Substitutions in a nanobody against a DUF2624 protein

The target is a DUF2624 domain-containing protein from Bacillaceae.

Target sequence: MNEFTKRIMMNKLKELTAKEVLEYSQKFHLTISKTQAQAITNHLKNSKFDPTISEDRVKMFKKLAKITDMETANACQQLFQKLIKEYRIEHYFH

Starting nanobody, numbered sequentially: QWQLVESGGGLVQAGGSLRLSCTASGFTLSNYIMGWYRQTAGNEREWVAFIFRRGTTDYADSVKGRFTISRDNAKNTVYLQMNSLKPEDTAVYYCATLLDYGLSFNVDVAYWGQGTPVTVSS

The predicted pose of the binder on its target:
């Protein structure tokens, strides 16, 4: 993935809303509460990481778990896996 | 029909400032990712700055801290405030509308403006 596409991806993640997270959770049959959705989006807005690098993603999920709980971090990870499959973009993530 | 019209280019001394404007007609620019690009003779257009639909901004490393992209939705206009200008900022500056495809993260430039030339003298 080139640097231009990574910048687009990070900025789109920073603009992701709790309402959109809830809409995706319903689409993917994931149980995500409004509070969890708000925590996920707030964390994405405040994080600097390269989502295509596995080590960076792991650090991001671990920090989310410390700020909230393991259930919220697991929900975020499941949502991530469903989204990359839905949009057929798994090949950008290592 | 969709149009982008840039203005505000010109000649400025190094260290000076310039504000570019890009006014959209035929569409509401806040519904799209808007960008500024620049091009020097013999080179490809290079990305300078983006403003995303909800107002998030990003900048090329070469201009970060010196340039600011902003938007006035009432005027359907995007701006590029260029401070601390250097001779290497000399280029034709283009406003662009980007189409995006949700979370696919692929984007295409749908429309280009005609460009506004900026010359920074030493």
């Amino acid at each position: 993935m080139n640097e231009f596409t990574k910048r687009i991806m990070m900025n789109k993640l920073k603009e992701l809303t709790a309402k959109e997270v809830l809409e995706y959770s319903q689409k993917f049959h994931l149980t995500i509460s409004k509070t969890q959705a708000q925590a996920i989006t707030n964390h994405l807005k405040n994080s600097k990481f390269d989502p295509t690098i596995s080590e960076d993603r792991v650090k991001m999920f671990k920090k989310l778990a410390k700020i909230t709980d393991m259930e919220t971090a697991n929900a975020c990870q499941q949502l991530f896996q469903k989204l990359i499959k839905e949009y057929r973009i798994e090949h950008y993530f290592h | 029909q969709w149009q982008l019209v840039e203005s505000g280019g010109g000649l400025v001394q190094a260290g000076g400032s310039l504000r570019l404007s890009c006014t959209a007609s035929g569409f509401t620019l806040s519904n799209y990712i808007m960008g500024w690009y620049r091009q020097t003779a013999g080179n490809e257009r290079e990305w300078v700055a983006f403003i995303f639909r909800r107002g998030t901004t990003d900048y090329a490393d070469s201009v970060k801290g010196r340039f600011t992209i902003s938007r006035d939705n009432a005027k359907n206009t995007v701006y590029l405030q260029m401070n601390s200008l250097k001779p290497e900022d000399t280029a034709v500056y283009y406003c662009a509308t980007l189409l995006d495809y949700g979370l696919s993260f692929n984007v295409d430039v749908a429309y280009w403006g005609q460009g506004t030339p900026v010359t920074v003298s030493s």

All structures and outcomes here are computed, and none has been confirmed by experiment.

The first design makes the substitution F105P in CDR3, where the binder's Phe105 rests against target Met9, Lys12 and Ile89. Should the binder carry F105P, its predicted affinity rises sharply, and this design becomes the template for further substitutions. Pro105 keeps target Met9 and Ile89, leaves Lys12 and adds Thr5 and Tyr92, while binder Leu103 reaches target Leu16. The ring probably holds the loop in a shape that fits the target's helices.

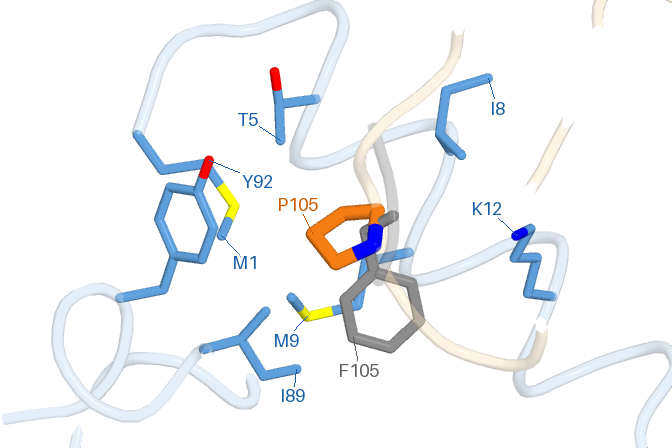
F105P, with the old side chain in gray, the new in orange and target residues, including Thr5, Met9, Ile89 and Tyr92, in blue. Dashes in these pictures mark polar contacts in a single prediction; the description keeps to bonds found in a majority of the models.

The next design is L29V+N106D. In the binder, Leu29 of CDR1 has no lasting contact with the target, and Asn106 of CDR3 hydrogen-bonds to target Tyr92. In the prediction, the pair appears to boost binding, and both enter the template. Val29 remains uninvolved, whereas Asp106 keeps the hydrogen bond and also packs against Tyr92. That closer fit may help, although the two effects are not separated.

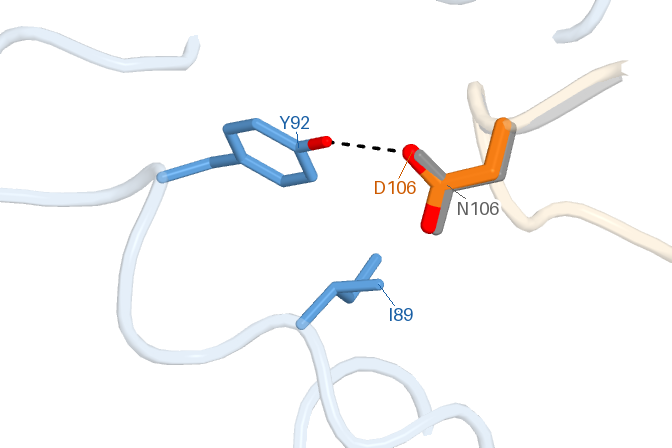
N106D beside target Ile89 and Tyr92.

Y101L+L103R alters two CDR3 residues: Tyr101, which grazes target Lys12 and Tyr87, and Leu103, which lies against target Leu16, Tyr24, Leu83 and Tyr87. With both substitutions, predicted binding comes out far weaker than for the template, which is retained. No reliable bound arrangement emerges. Arginine may be ill suited to a largely nonpolar patch near Lys12, but either change could be responsible.

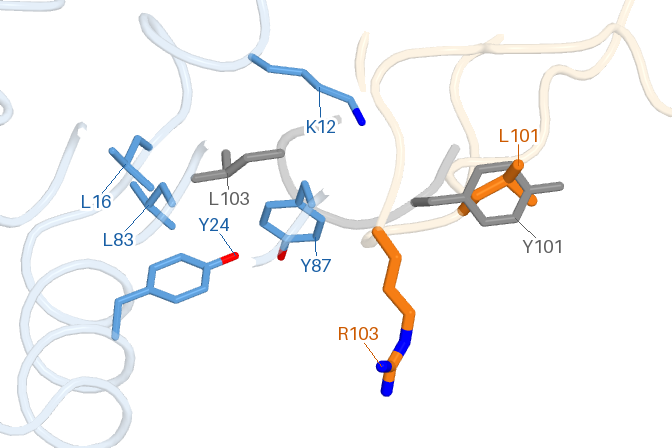
Y101L+L103R laid onto the template's pose, with target Lys12, Leu16, Tyr24, Leu83 and Tyr87.

P105F restores phenylalanine where the binder's proline touches target Thr5, Met9, Ile89 and Tyr92. For this variant, the modelled interface binds far worse, so proline stays. Phe105 gains target Phe93 but loses Thr5, and binder Leu103 and Ser104 part from target Leu16 and Tyr87, respectively. The change seems to disturb the neighboring stretch of loop.

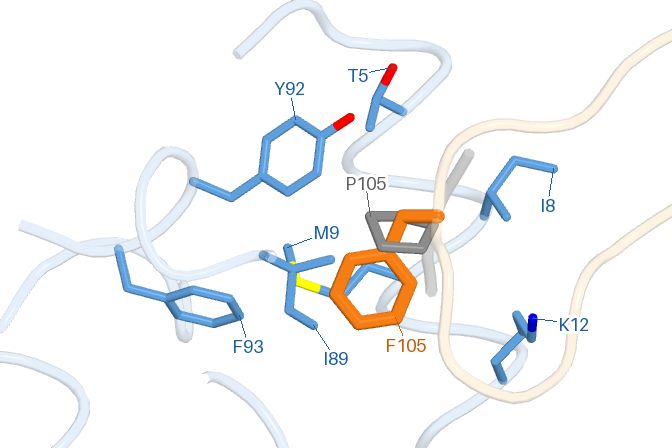
P105F among target Thr5, Met9, Ile89, Tyr92 and Phe93.

L103Y enlarges the CDR3 side chain that meets target Leu16, Tyr24, Leu83 and Tyr87. Should the binder carry it, affinity is expected to fall, and the template keeps leucine. Tyr103 adds contact with target Lys12 and a hydrogen bond to Glu20 but gives up Leu83. The aromatic ring may fit this patch less comfortably despite its new partners.

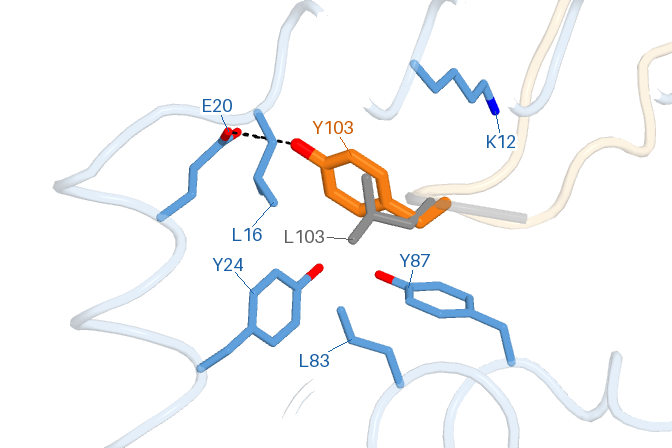
L103Y with target Lys12, Leu16, Glu20, Tyr24, Leu83 and Tyr87.

I33D+P105D replaces Ile33 in CDR1, which brushes target Lys12, and Pro105 in CDR3, seated on target Thr5, Met9, Ile89 and Tyr92. By computation, the pair appears to compromise binding severely and is dropped. The complex is too uncertain to assign contacts. Exchanging proline for a charge among nonpolar groups is plausibly costly, though Asp33 may contribute.

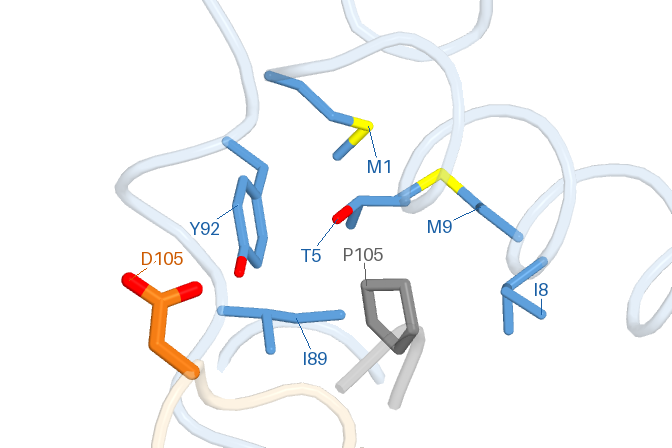
P105D laid onto the template's pose, near target Thr5, Met9, Ile89 and Tyr92.

P105I puts a branched hydrocarbon in place of the same proline, facing target Thr5, Met9, Ile89 and Tyr92. With P105I, computed binding comes out much weaker, and the template stands. Ile105 touches the same residues, and the backbone of binder Leu103 gains a hydrogen bond to target Tyr87, but binder Asp106 loses its bond to Tyr92. This suggests that proline supplies a geometry that nonpolar contact alone cannot replace.

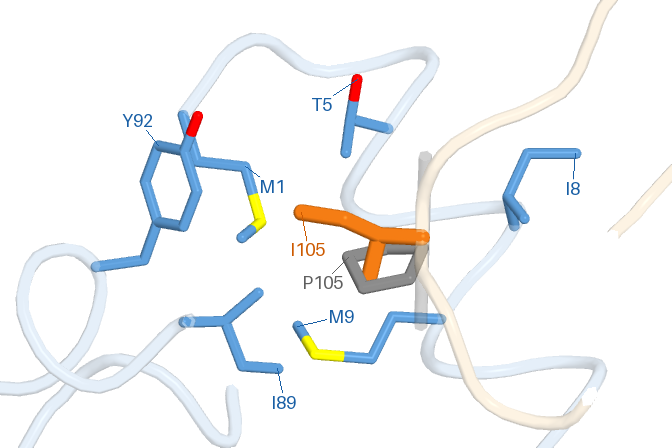
P105I against target Thr5, Met9, Ile89 and Tyr92.

R53P+D106I changes Arg53 in CDR2, here in marginal contact with target Glu15, and Asp106 in CDR3, which packs and hydrogen-bonds with target Tyr92. This variant is predicted to bind worse and is set aside. Pro53 remains marginal, and Ile106 keeps the packing without the hydrogen bond. That missing bond is a likely cause, though proline could also strain CDR2.

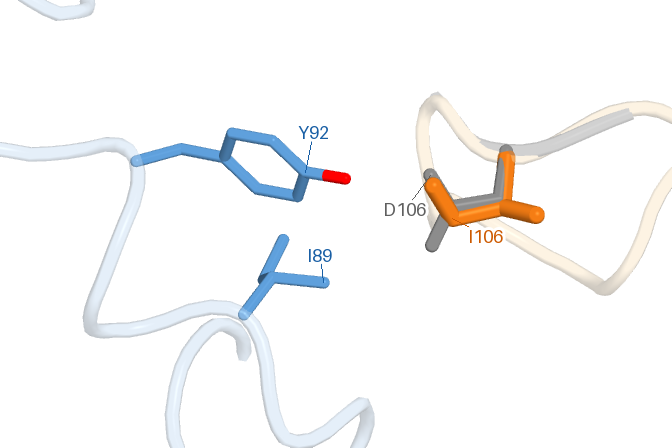
D106I beside target Ile89 and Tyr92.

R54H+D58Y replaces two charged residues of CDR2. Arg54 hydrogen-bonds to target Glu15, lies along Glu15 and Thr17 and forms a salt bridge with Glu20, while Asp58 pairs with target Arg7 and hydrogen-bonds to Asn11. Should the binder carry both, its predicted affinity falls far below that of the template, which is kept. The variant cannot be placed on the target with confidence. Neither new side chain is likely to sustain the old salt bridge, but their separate costs are unknown.

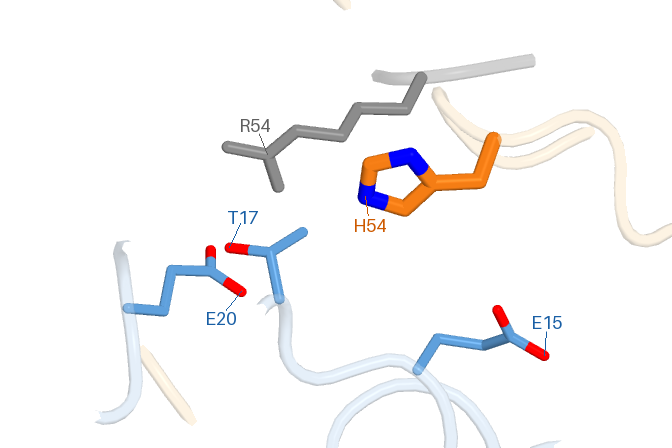
R54H near target Glu15, Thr17 and Glu20.

Y101R replaces the CDR3 tyrosine that lightly touches target Lys12 and Tyr87. In the model, Y101R appears to boost binding, and Arg101 joins the template. The arginine is just as peripheral. Target Lys12 gains packing with binder Phe52 and loses its packing and salt bridge with binder Asp100. These shifts do not clearly explain the gain.

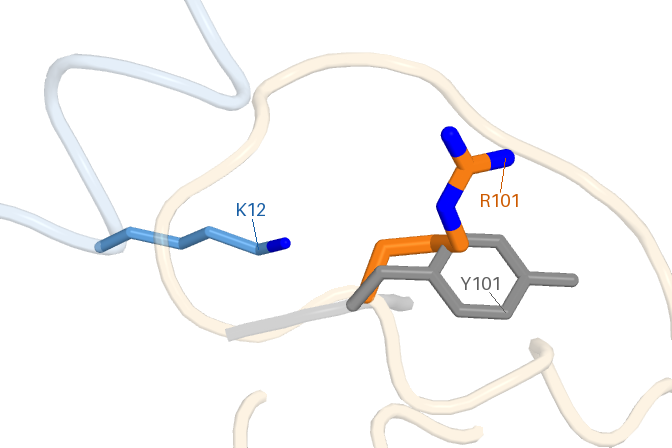
Y101R near target Lys12.

D106L replaces the CDR3 aspartate that hydrogen-bonds to target Tyr92 and lies against it. With D106L, computed binding comes out far weaker, so aspartate is kept. Leu106 scarcely reaches Tyr92. Leucine branches much as aspartate does but its side chain cannot accept a hydrogen bond, which points to a need for polarity here.

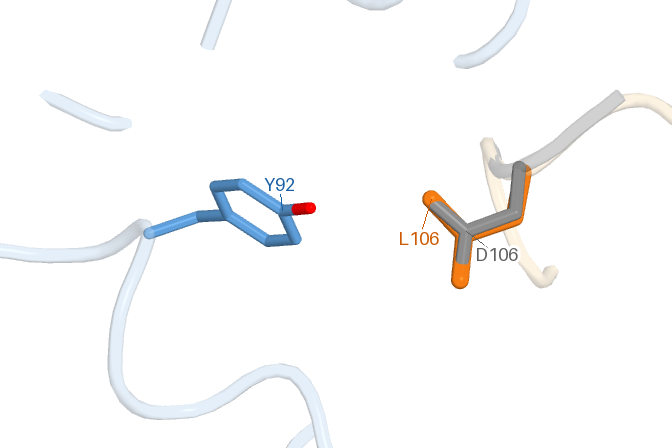
D106L beside target Tyr92.

G55N adds a side chain in CDR2, where the backbone of Gly55 hydrogen-bonds to target Glu15. For this variant, the predicted interface binds about as well as that of the template, which keeps glycine. Asn55 makes the same bond, presumably because a main-chain interaction asks little of the side chain.

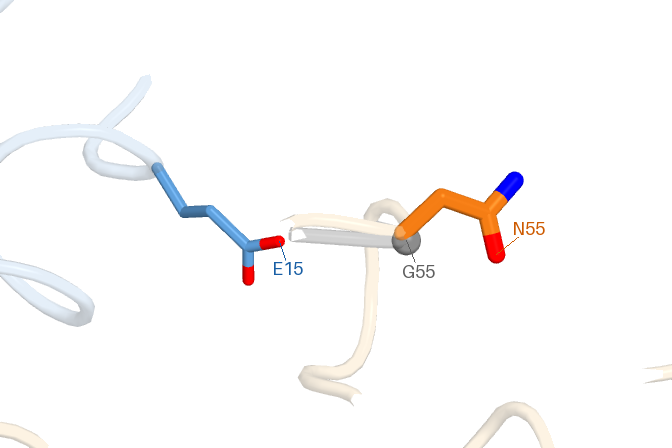
G55N beside target Glu15.

G102P alters the CDR3 glycine whose backbone hydrogen-bonds to target Lys12. Should the binder carry it, computed affinity falls steeply, and glycine remains. Pro102 meets target Tyr24 and Tyr87, the bond to Lys12 passes to binder Arg101, and binder Leu103 loses target Leu16 and Tyr24. Proline here probably forces a turn that unseats its neighbor.

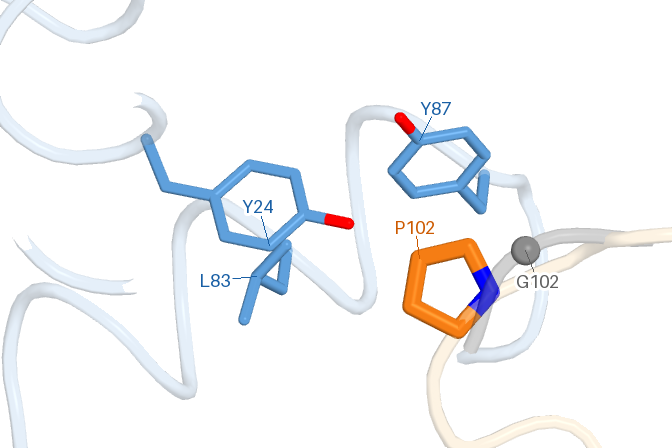
G102P with target Tyr24, Leu83 and Tyr87.

P105F is now made in the template containing Arg101, again replacing the ring that touches target Thr5, Met9, Ile89 and Tyr92. In the prediction, it appears to compromise binding greatly, so the template is unchanged. Phe105 contacts target Met9, Lys12 and Ile89, and binder Asp100 regains its salt bridge to Lys12. However, binder Leu103 and Asp106 lose their packing with target Leu16 and Tyr92, respectively, again suggesting a distorted loop.

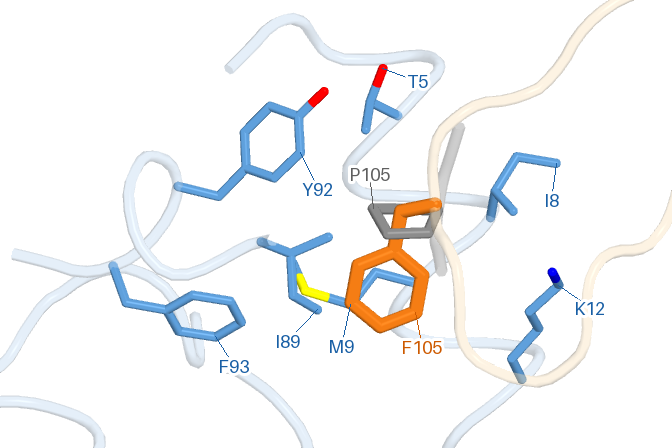
P105F among target Thr5, Met9, Lys12, Ile89 and Tyr92.

G102P+D106N changes two hydrogen-bonding residues of CDR3, Gly102 at target Lys12 and Asp106 at target Tyr92. With the pair, modelled binding comes out much weaker, and neither is kept. Pro102 rests on target Tyr87, Asn106 only skims Tyr92, and binder Leu103 again leaves target Leu16 and Tyr24. Since G102P alone is so costly, it could account for the loss, leaving the share of D106N unknown.

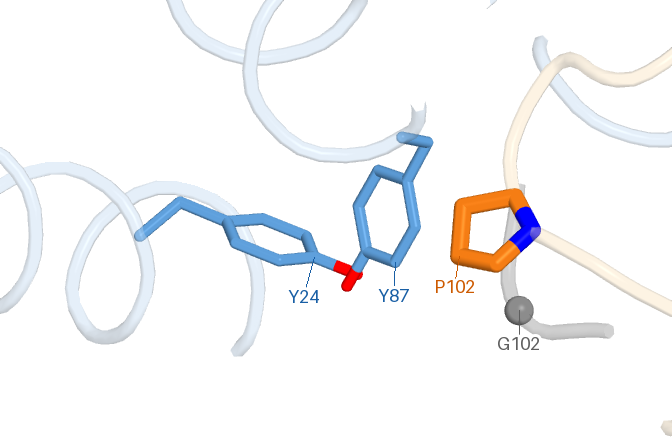
G102P beside target Tyr24 and Tyr87.

L103E introduces a charge where the CDR3 leucine meets target Leu16, Tyr24, Leu83 and Tyr87. For this variant, the modelled interface binds about the same, and the template retains leucine. Glu103 packs against Tyr24 and Tyr87 and hydrogen-bonds to Tyr24. That bond may offset both the lost nonpolar contacts and the nearby negative charge of target Glu20.

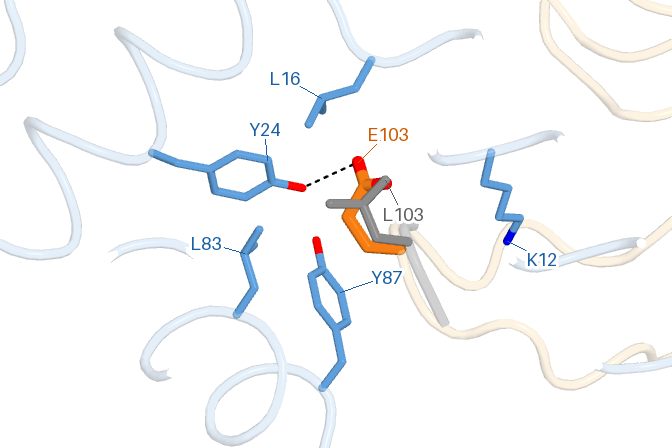
L103E among target Leu16, Tyr24, Leu83 and Tyr87.

R54S shortens the CDR2 arginine that hydrogen-bonds to target Glu15, lies along Glu15 and Thr17, and pairs with Glu20. Should the binder carry it, affinity is expected to fall sharply, and arginine stays. Ser54 keeps only its backbone bond to Glu15, and binder Gly55 loses its own. Although binder Arg53 forms a salt bridge to Glu15, it apparently cannot replace the reach and charge of Arg54.

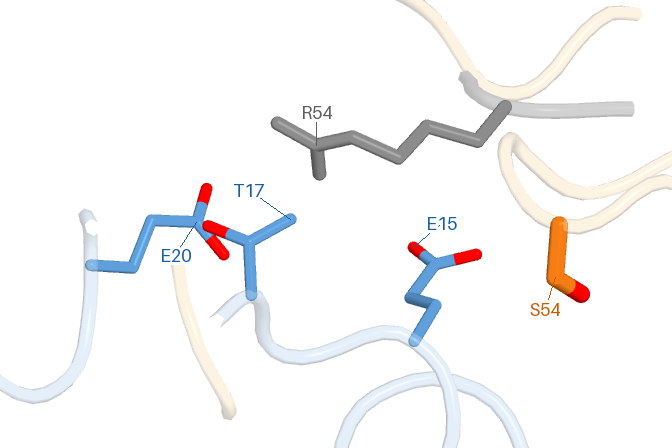
R54S with target Glu15, Thr17 and Glu20.

T56R+P105V alters Thr56 in CDR2, which touches target Asn11 and hydrogen-bonds to Glu15, and Pro105 in CDR3, set against target Thr5, Met9, Ile89 and Tyr92. As modelled, the pair appears to weaken binding greatly, and neither is adopted. Arg56 hydrogen-bonds to Asn11 but approaches the like charge of target Lys14. Val105 reaches only Thr5 and Met9, and binder Asp106 loses Tyr92. Both changes may contribute.

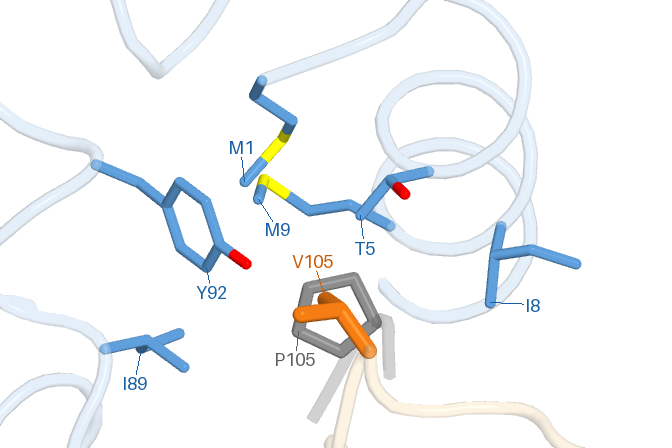
P105V near target Thr5, Met9, Ile89 and Tyr92.

The best design is L29V+Y101R+F105P+N106D, which has a confidently modelled interface and is predicted to bind far better than the starting nanobody.

Its sequence: QWQLVESGGGLVQAGGSLRLSCTASGFTVSNYIMGWYRQTAGNEREWVAFIFRRGTTDYADSVKGRFTISRDNAKNTVYLQMNSLKPEDTAVYYCATLLDRGLSPDVDVAYWGQGTPVTVSS

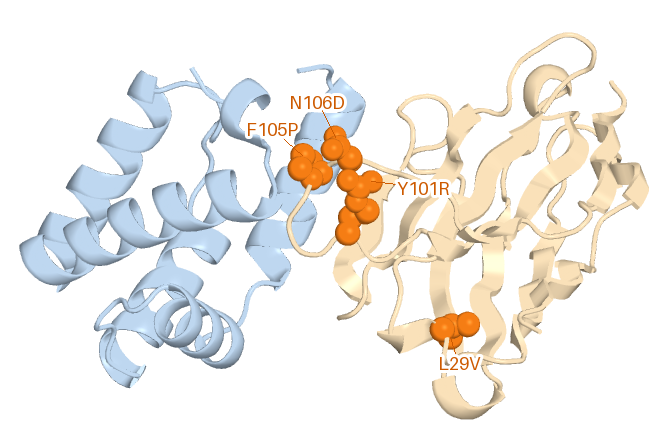
The whole final complex, with the target in pale blue, the binder in pale orange and the side chains that differ from the start as orange spheres.

Against this target, the predictions favor a binder that combines a polar CDR2 tip with a precisely shaped CDR3. In CDR2, the long, positive Arg54 reaches target Glu20, and the backbone of binder residues 53 to 56 holds target Glu15. Binder Asp58 meets target Arg7 and Asn11, while binder Trp47, Phe50, Phe52 and Val107 cover target Phe4 and Ile8, though none of these is tested alone. In CDR3, the predictions favor glycine at 102, proline at 105 and an aspartate at 106 that can hydrogen-bond to target Tyr92. Leucine or glutamate serves at 103, and arginine outperforms tyrosine at 101 for no evident reason. The changes to avoid, by the same predictions, are serine at 54, proline at 102, tyrosine at 103, a nonpolar side chain at 106, and replacement of Pro105, even by a residue that touches the same partners.